Mutating a minibinder against a bacterial amidohydrolase

Target amidohydrolase: MIIDAHMHIWKRIKGRVRNEQPVLALGSGKIRIGDEEMLGMPASFVDCSALAEYVLAEFDAAGVSAGVVVQEYLDGPQNDYLLDIASQHPERFFMHALPNFFDPDMVQDEAGDLFNRGFRGLKVCGGHLLGKVSLDDRRFFPVWERMESEELILSVDFSEGETQVPEFENVMKAFPNLKVAIGHFGMPNRGGWPGQLELCRYKNVYIECGGIIWLYRSEGYPFKGGLDALRSAGQKIGFHKIMWGSDWPRTMVDFTYRQSLDFIFKDDSIGPEDKAAVLGSNAANLYGFKMSEPVKRVPLITEG

Starting minibinder: MSFDRERFEKELDYLVHLIRRAAEFFVRNAREAKSEEEFEEALERFRSGVESLADEVASGNLFAIFLPFLR

Co-folded model of the target and the binder:
Amino acid sequence: MIIDAHMHIWKRIKGRVRNEQPVLALGSGKIRIGDEEMLGMPASFVDCSALAEYVLAEFDAAGVSAGVVVQEYLDGPQNDYLLDIASQHPERFFMHALPNFFDPDMVQDEAGDLFNRGFRGLKVCGGHLLGKVSLDDRRFFPVWERMESEELILSVDFSEGETQVPEFENVMKAFPNLKVAIGHFGMPNRGGWPGQLELCRYKNVYIECGGIIWLYRSEGYPFKGGLDALRSAGQKIGFHKIMWGSDWPRTMVDFTYRQSLDFIFKDDSIGPEDKAAVLGSNAANLYGFKMSEPVKRVPLITEG
Amino acid sequence: MSFDRERFEKELDYLVHLIRRAAEFFVRNAREAKSEEEFEEALERFRSGVESLADEVASGNLFAIFLPFLR
Repeated sequence: MIIDAHMHIWKRIKGRVRNEQPVLALGSGKIRIGDEEMLGMPASFVDCSALAEYVLAEFDAAGVSAGVVVQEYLDGPQNDYLLDIASQHPERFFMHALPNFFDPDMVQDEAGDLFNRGFRGLKVCGGHLLGKVSLDDRRFFPVWERMESEELILSVDFSEGETQVPEFENVMKAFPNLKVAIGHFGMPNRGGWPGQLELCRYKNVYIECGGIIWLYRSEGYPFKGGLDALRSAGQKIGFHKIMWGSDWPRTMVDFTYRQSLDFIFKDDSIGPEDKAAVLGSNAANLYGFKMSEPVKRVPLITEG
Repeated sequence: MSFDRERFEKELDYLVHLIRRAAEFFVRNAREAKSEEEFEEALERFRSGVESLADEVASGNLFAIFLPFLR
């Protein structure tokens, strides 16, 4: 059973960088931030929508049973769309809500409303908050407390380095049973990575590798540096803490969905039990996916 | 849903884009190679990436978003 622990879907780009600079969809996968234009998704995304049916087709071809949907301020909140998709595909997705943490006085009410609507997870884009709002701001504590008590799952990413680690440790000390997934593998090709990885010493803190192929993109497939980071982390914190994620559709600018999986799936350096844990069972346990028969992969010609 | 010709044509262009990106990564790695071993590694990564893409094309997997429309 294979589970993608970090991916996105969105109806329409409507986000901002650090609550300031708008992100504009230009069509055919292009976005603009300030005076910079870039491909933000495949050009075949004509209206710049990353729809659930697109990623479900990728799942079915690659043998992926389910995806864990995060959200990002870059794209803007997609909460209504995610709930709509959850109602259509109740066994294929786990959905994280995105409330506005730039408004600390209102976030408790907004998060509460989203949880009451059925979200069992919440995303915090920690890197966007750096220098603006601390993750241990006391106005967030009612949110963390409810998440701990109701066993809701926090997805958090940080800026590179160790700058935000102390403030998040304060959250973990106050809420030691809060379930957490750290995004982007703690950015392993950056300084300060061990500090982010060490957060996994908390019993309910996990880490997923969404976007790791982007971090190592200059190497090209099969991302040897990304594999080395995965093995090193597994030896330090245990492979039971680690989950694979694609960061679809963002990583599809340079690579295929299948390549984002196969660099781990076809690697022989990780033992088969540890590989199965990283590719599926760890996410199934954390997010509560029912273990089922694996989705059959569409075979490649070289597979035979 | 009906077959979307425009999206399909852009997916064909996507294959060209992916091959170009693989070549660009190879060229960067080749320029930065400090030994025959590093250059041979860059060649192997390029071969592996292009072979992966070719396999996906030949298997129909690269066009996964169109599989529901082609049955």

All the structures and binding effects described here came from computational prediction, not laboratory measurement.

The first round introduced S52W and L53Y into the binder's second helix, and binding was predicted to be impaired. Ser52 had hydrogen-bonded to target Gln259. Trp52 gave that up for broader contact extending to target Arg258, Asp262 and Leu300, while Tyr53 leaned more firmly on target Thr256 and Gln259. The first helix lost hydrogen bonds, so the added bulk may have disturbed the overall fit.

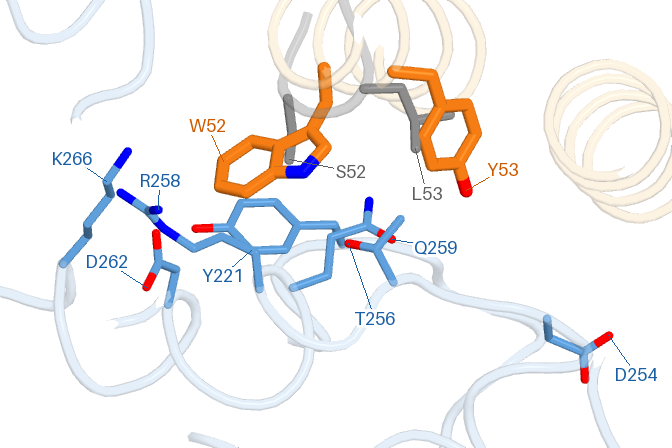
S52W and L53Y near target Tyr221, Thr256 and Gln259, with old side chains gray, new ones orange and target residues blue. Each close-up shows one of several predicted models, with close polar atoms joined by dashes; a bond that most other predictions lack is treated as absent in the text.

The binder bearing Y14F and S59R was predicted to stick far worse than the incumbent, still the starting design. It could not be placed reliably on the target. Tyr14, in the first helix, had rested against target Pro42 and Met252 and hydrogen-bonded to the backbone of target Met252 and Phe255. Phenylalanine lacks the hydroxyl for this, though arginine could equally have crowded target Leu300 and Ile301, where the small Ser59 had fitted.

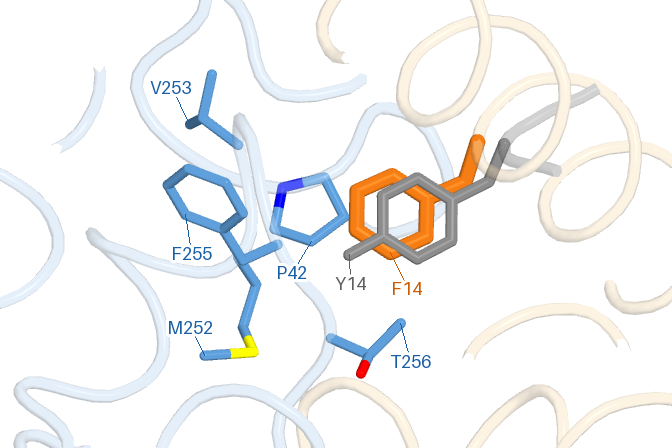
Y14F, laid onto the earlier design's pose, with target Pro42, Met252 and Phe255.

After E41W and S59W in the second helix, the binder showed a large loss in predicted affinity, again with no dependable binding mode. Glu41 had only grazed target Lys224, whereas Ser59 had bonded to the backbone of target Ile301. Both large replacements at 59 had now fared badly, suggesting limited room, although neither was tested alone.

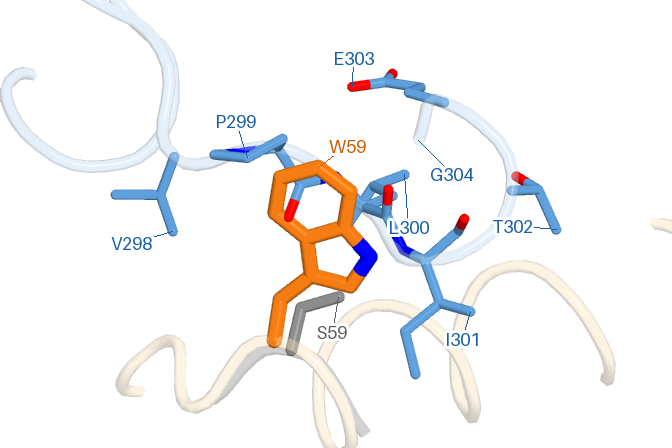
S59W, laid onto the earlier design's pose, with target Leu300, Ile301 and Thr302.

The R7T and F25L variant kept roughly the incumbent's computed strength. Both mutations trimmed the first helix. Thr7 lost the arginine's hydrogen bonds to target Ser44 and Tyr54. Phe25 had spread across target Arg217, Ser218, Asp254 and Phe255, while leucine reached only Ser218. The contacts do not explain why this cost so little.

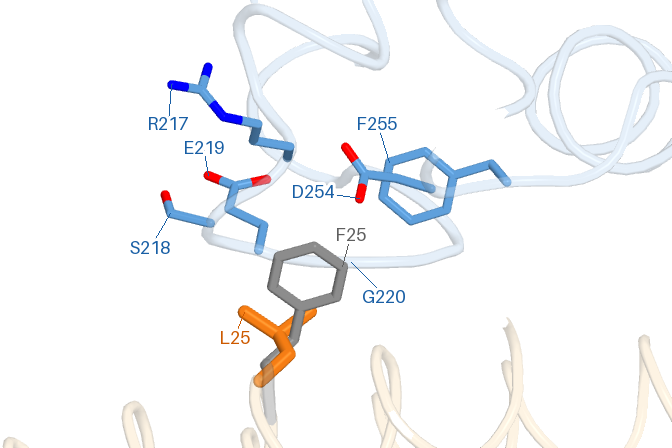
F25L with target Arg217, Ser218, Asp254 and Phe255.

Next the second helix received R45K and L53M, and severe impairment followed in the prediction, with no credible placement. Arg45 had merely brushed the target's Glu219 to Lys224 stretch, and Leu53 had hardly reached target Thr256 and Gln259. Such faint contacts cannot account for the effect of these conservative swaps.

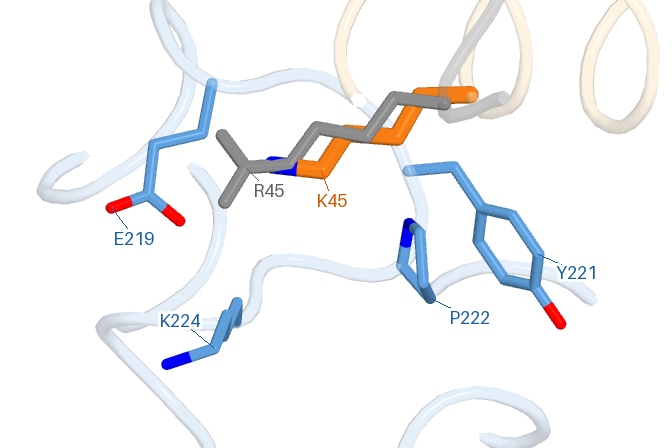
R45K, laid onto the earlier design's pose, with target Glu219, Pro222 and Lys224.

With K10R and S52Q, the binder was expected to hold about as well as the incumbent. In the first helix, Arg10 dropped the lysine's hydrogen bond to target Ser28 but reached target Val46. Gln52 exchanged the serine's bond to target Gln259 for bonds to target Tyr221 and Asp262. Gains and losses plausibly cancelled.

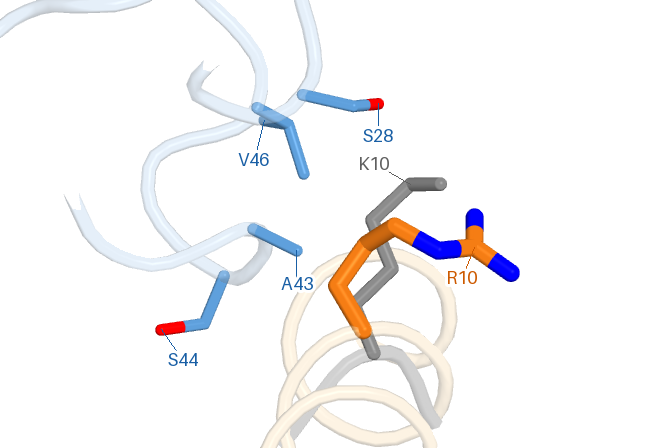
K10R with target Ser28, Ala43, Ser44 and Val46.

M1Y and A64F, in the binder's terminal loops, left predicted affinity about level with the incumbent's. Met1 had touched target Glu53, and Ala64 had sat against target Ala57 and Glu58. Neither aromatic ring found a lasting partner, suggesting that the original contacts were dispensable.

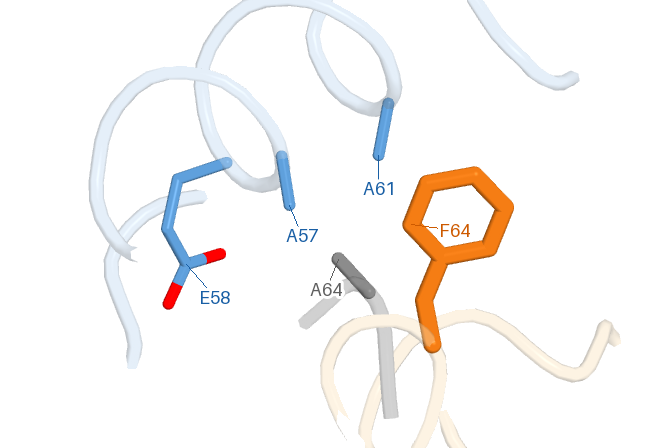
A64F with target Ala57, Glu58 and Ala61.

The modelled interaction of the E11I and E56A variant lost a great deal of strength, and its position on the target was uncertain. Glu11 in the first helix had hydrogen-bonded to target Ser44. Glu56 in the second had bonded to target Thr256 and lain along target Arg258. Neither new side chain can hydrogen-bond, and alanine also has little reach, so either mutation could have been responsible.

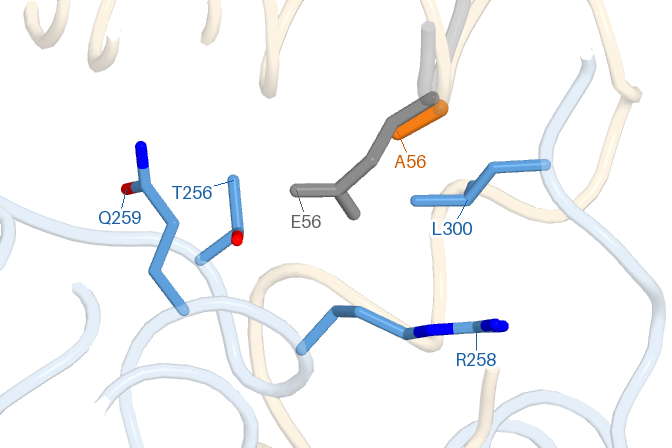
E56A, laid onto the earlier design's pose, with target Thr256 and Arg258.

The binder was then changed by S48L and N61E, and predicted binding was greatly enhanced. In the second helix, Ser48 had scarcely met target Tyr221 and Pro222, whereas leucine settled against both rings. In the loop beyond, Glu61 replaced the asparagine's hydrogen bond to target Arg258 with a salt bridge. Nonpolar cover and charge pairing both made chemical sense, though their shares could not be separated. This variant became the incumbent.

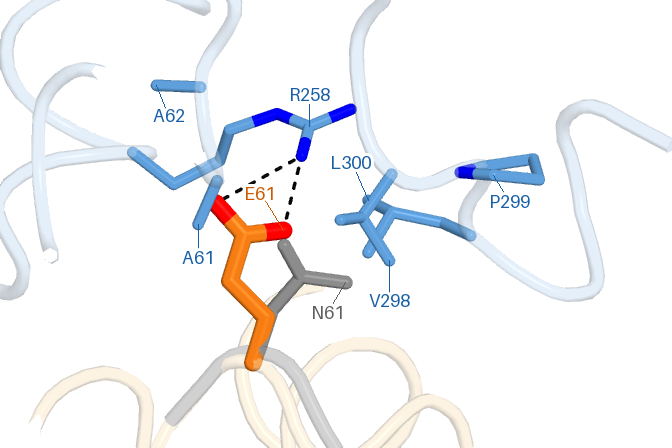
N61E with target Ala61, Arg258, Val298 and Leu300.

Carrying R7H and G49S as well, the binder was predicted to stick better than the incumbent. His7 kept contact with target Val46 but shed the arginine's hydrogen bonds, which the threonine variant had already suggested were expendable. In the second helix, Ser49 bonded to the backbone of target Tyr221, which glycine had only skirted. The binder's Ile65 and Phe66 also gained contacts around target Ser44, Phe45 and Glu58. The new bond and the closer tail may both have helped, and both mutations were kept.

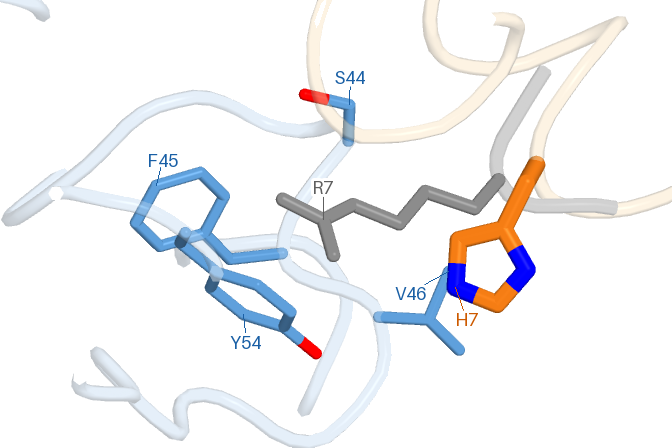
R7H with target Ser44, Val46 and Tyr54.

After F25W and D55V, computed affinity fell far below the incumbent's. Trp25 retained target Arg217 and Ser218 but lost Gly220, Asp254 and Phe255. In the second helix, Val55 stayed against target Leu300 and Thr302 without the aspartate's hydrogen bond to Thr302. Since leucine at 25 had shed similar contacts harmlessly, tryptophan's bulk or the missing bond seemed the likelier cause.

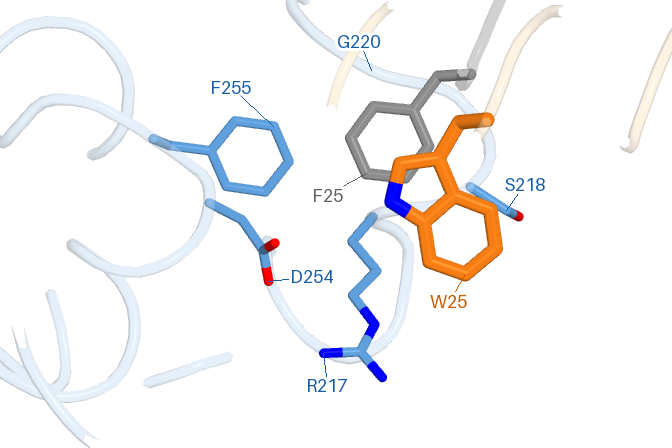
F25W with target Arg217, Ser218, Asp254 and Phe255.

The D55M and R71E variant lost predicted strength against the incumbent. Met55 still touched target Thr302 but lost the hydrogen bond, along with contact to target Leu300. The terminal Arg71 had been marginal, and glutamate there made no stable contact. Both nonpolar replacements for Asp55 had thus accompanied setbacks, hinting that its bond mattered.

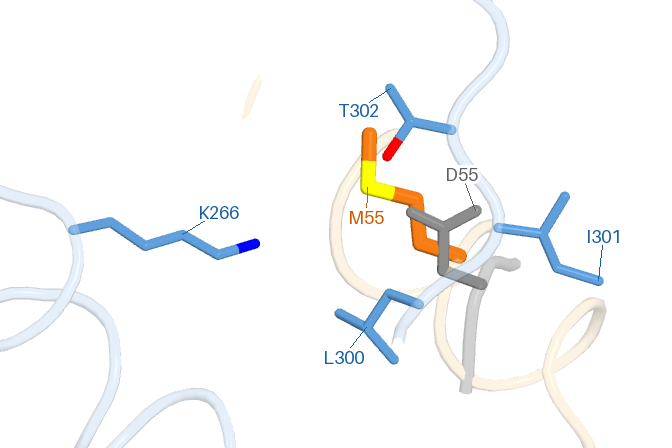
D55M with target Leu300, Ile301 and Thr302.

The second helix was next altered by R45M and E56W, and enhanced binding was predicted. Arg45 had by now acquired a hydrogen bond to the backbone of target Glu219. Methionine gave this up and lay along target Glu219, Pro222 and Lys224, perhaps benefiting from having no positive charge beside that lysine. Trp56 covered target Thr256 without the glutamate's hydrogen bond, so that bond was apparently not essential. Binder His17 also gained a bond to target Asp254. The pair was carried forward.

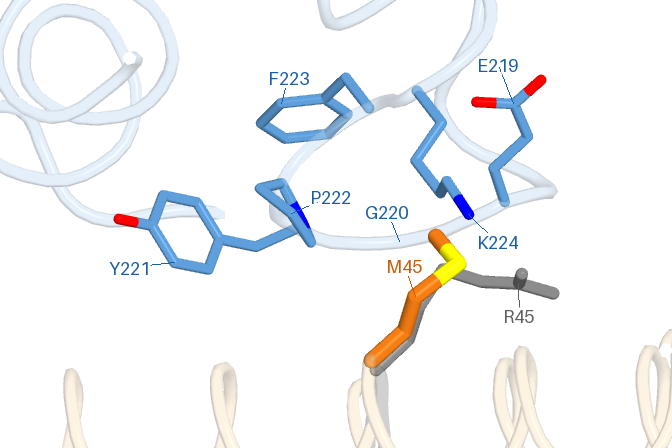
R45M with target Glu219, Pro222 and Lys224.

The binder bearing E6A and I65L was expected to stick far worse than the incumbent. Ala6, in the first helix, lost the glutamate's contact with target Val46. Ile65 had nestled among target Phe45, Tyr54 and Glu58, but leucine shifted to target Ala57, and the neighbouring binder Phe66 lost its hold on target Ser44, Phe45 and Tyr54. Isoleucine's branching may have kept the tail seated, though E6A could have contributed.

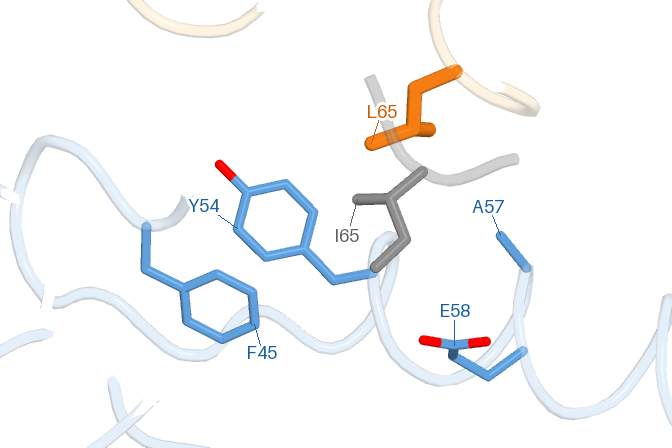
I65L with target Phe45, Tyr54, Ala57 and Glu58.

The best design overall carried R7H, R45M, S48L, G49S, E56W and N61E. It was predicted to bind far better than the start, with a confidently modelled interface.

Its sequence was: MSFDREHFEKELDYLVHLIRRAAEFFVRNAREAKSEEEFEEALEMFRLSVESLADWVASGELFAIFLPFLR

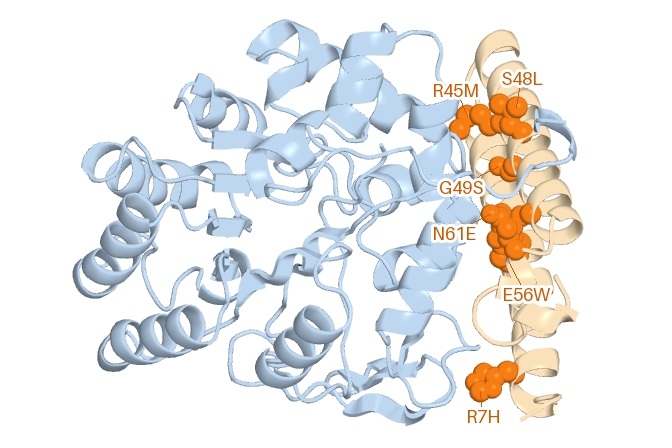
The whole final complex, with the target pale blue, the binder pale orange and side chains that differ from the start as orange spheres.

The predictions favored a binder engaging this target with both helices and its tail, although paired mutations left each individual preference an inference. On the first helix, they favored retaining Tyr14 against target Met252 and Phe255, and Glu11 bonded to target Ser44. His17 and Arg21 supplied polar partners for target Asp254 but were never varied. On the second helix, they favored nonpolar Met45 and Leu48 over the target's Tyr221 and Pro222 loop, a small hydrogen-bonding serine at 49, aspartate at 55 for target Thr302, and a side chain large enough at 56 to cover target Thr256. In the tail, they favored an acid at 61 opposite target Arg258, with Ile65 and Phe66 against target Phe45 and Tyr54.

The same predictions argued against bulky residues at binder position 59, tryptophan at 25 or 52, nonpolar residues at 55, and replacing Leu53 or Ile65 even with close relatives. They favored side chains matched in shape and chemistry to the local surface over added bulk alone.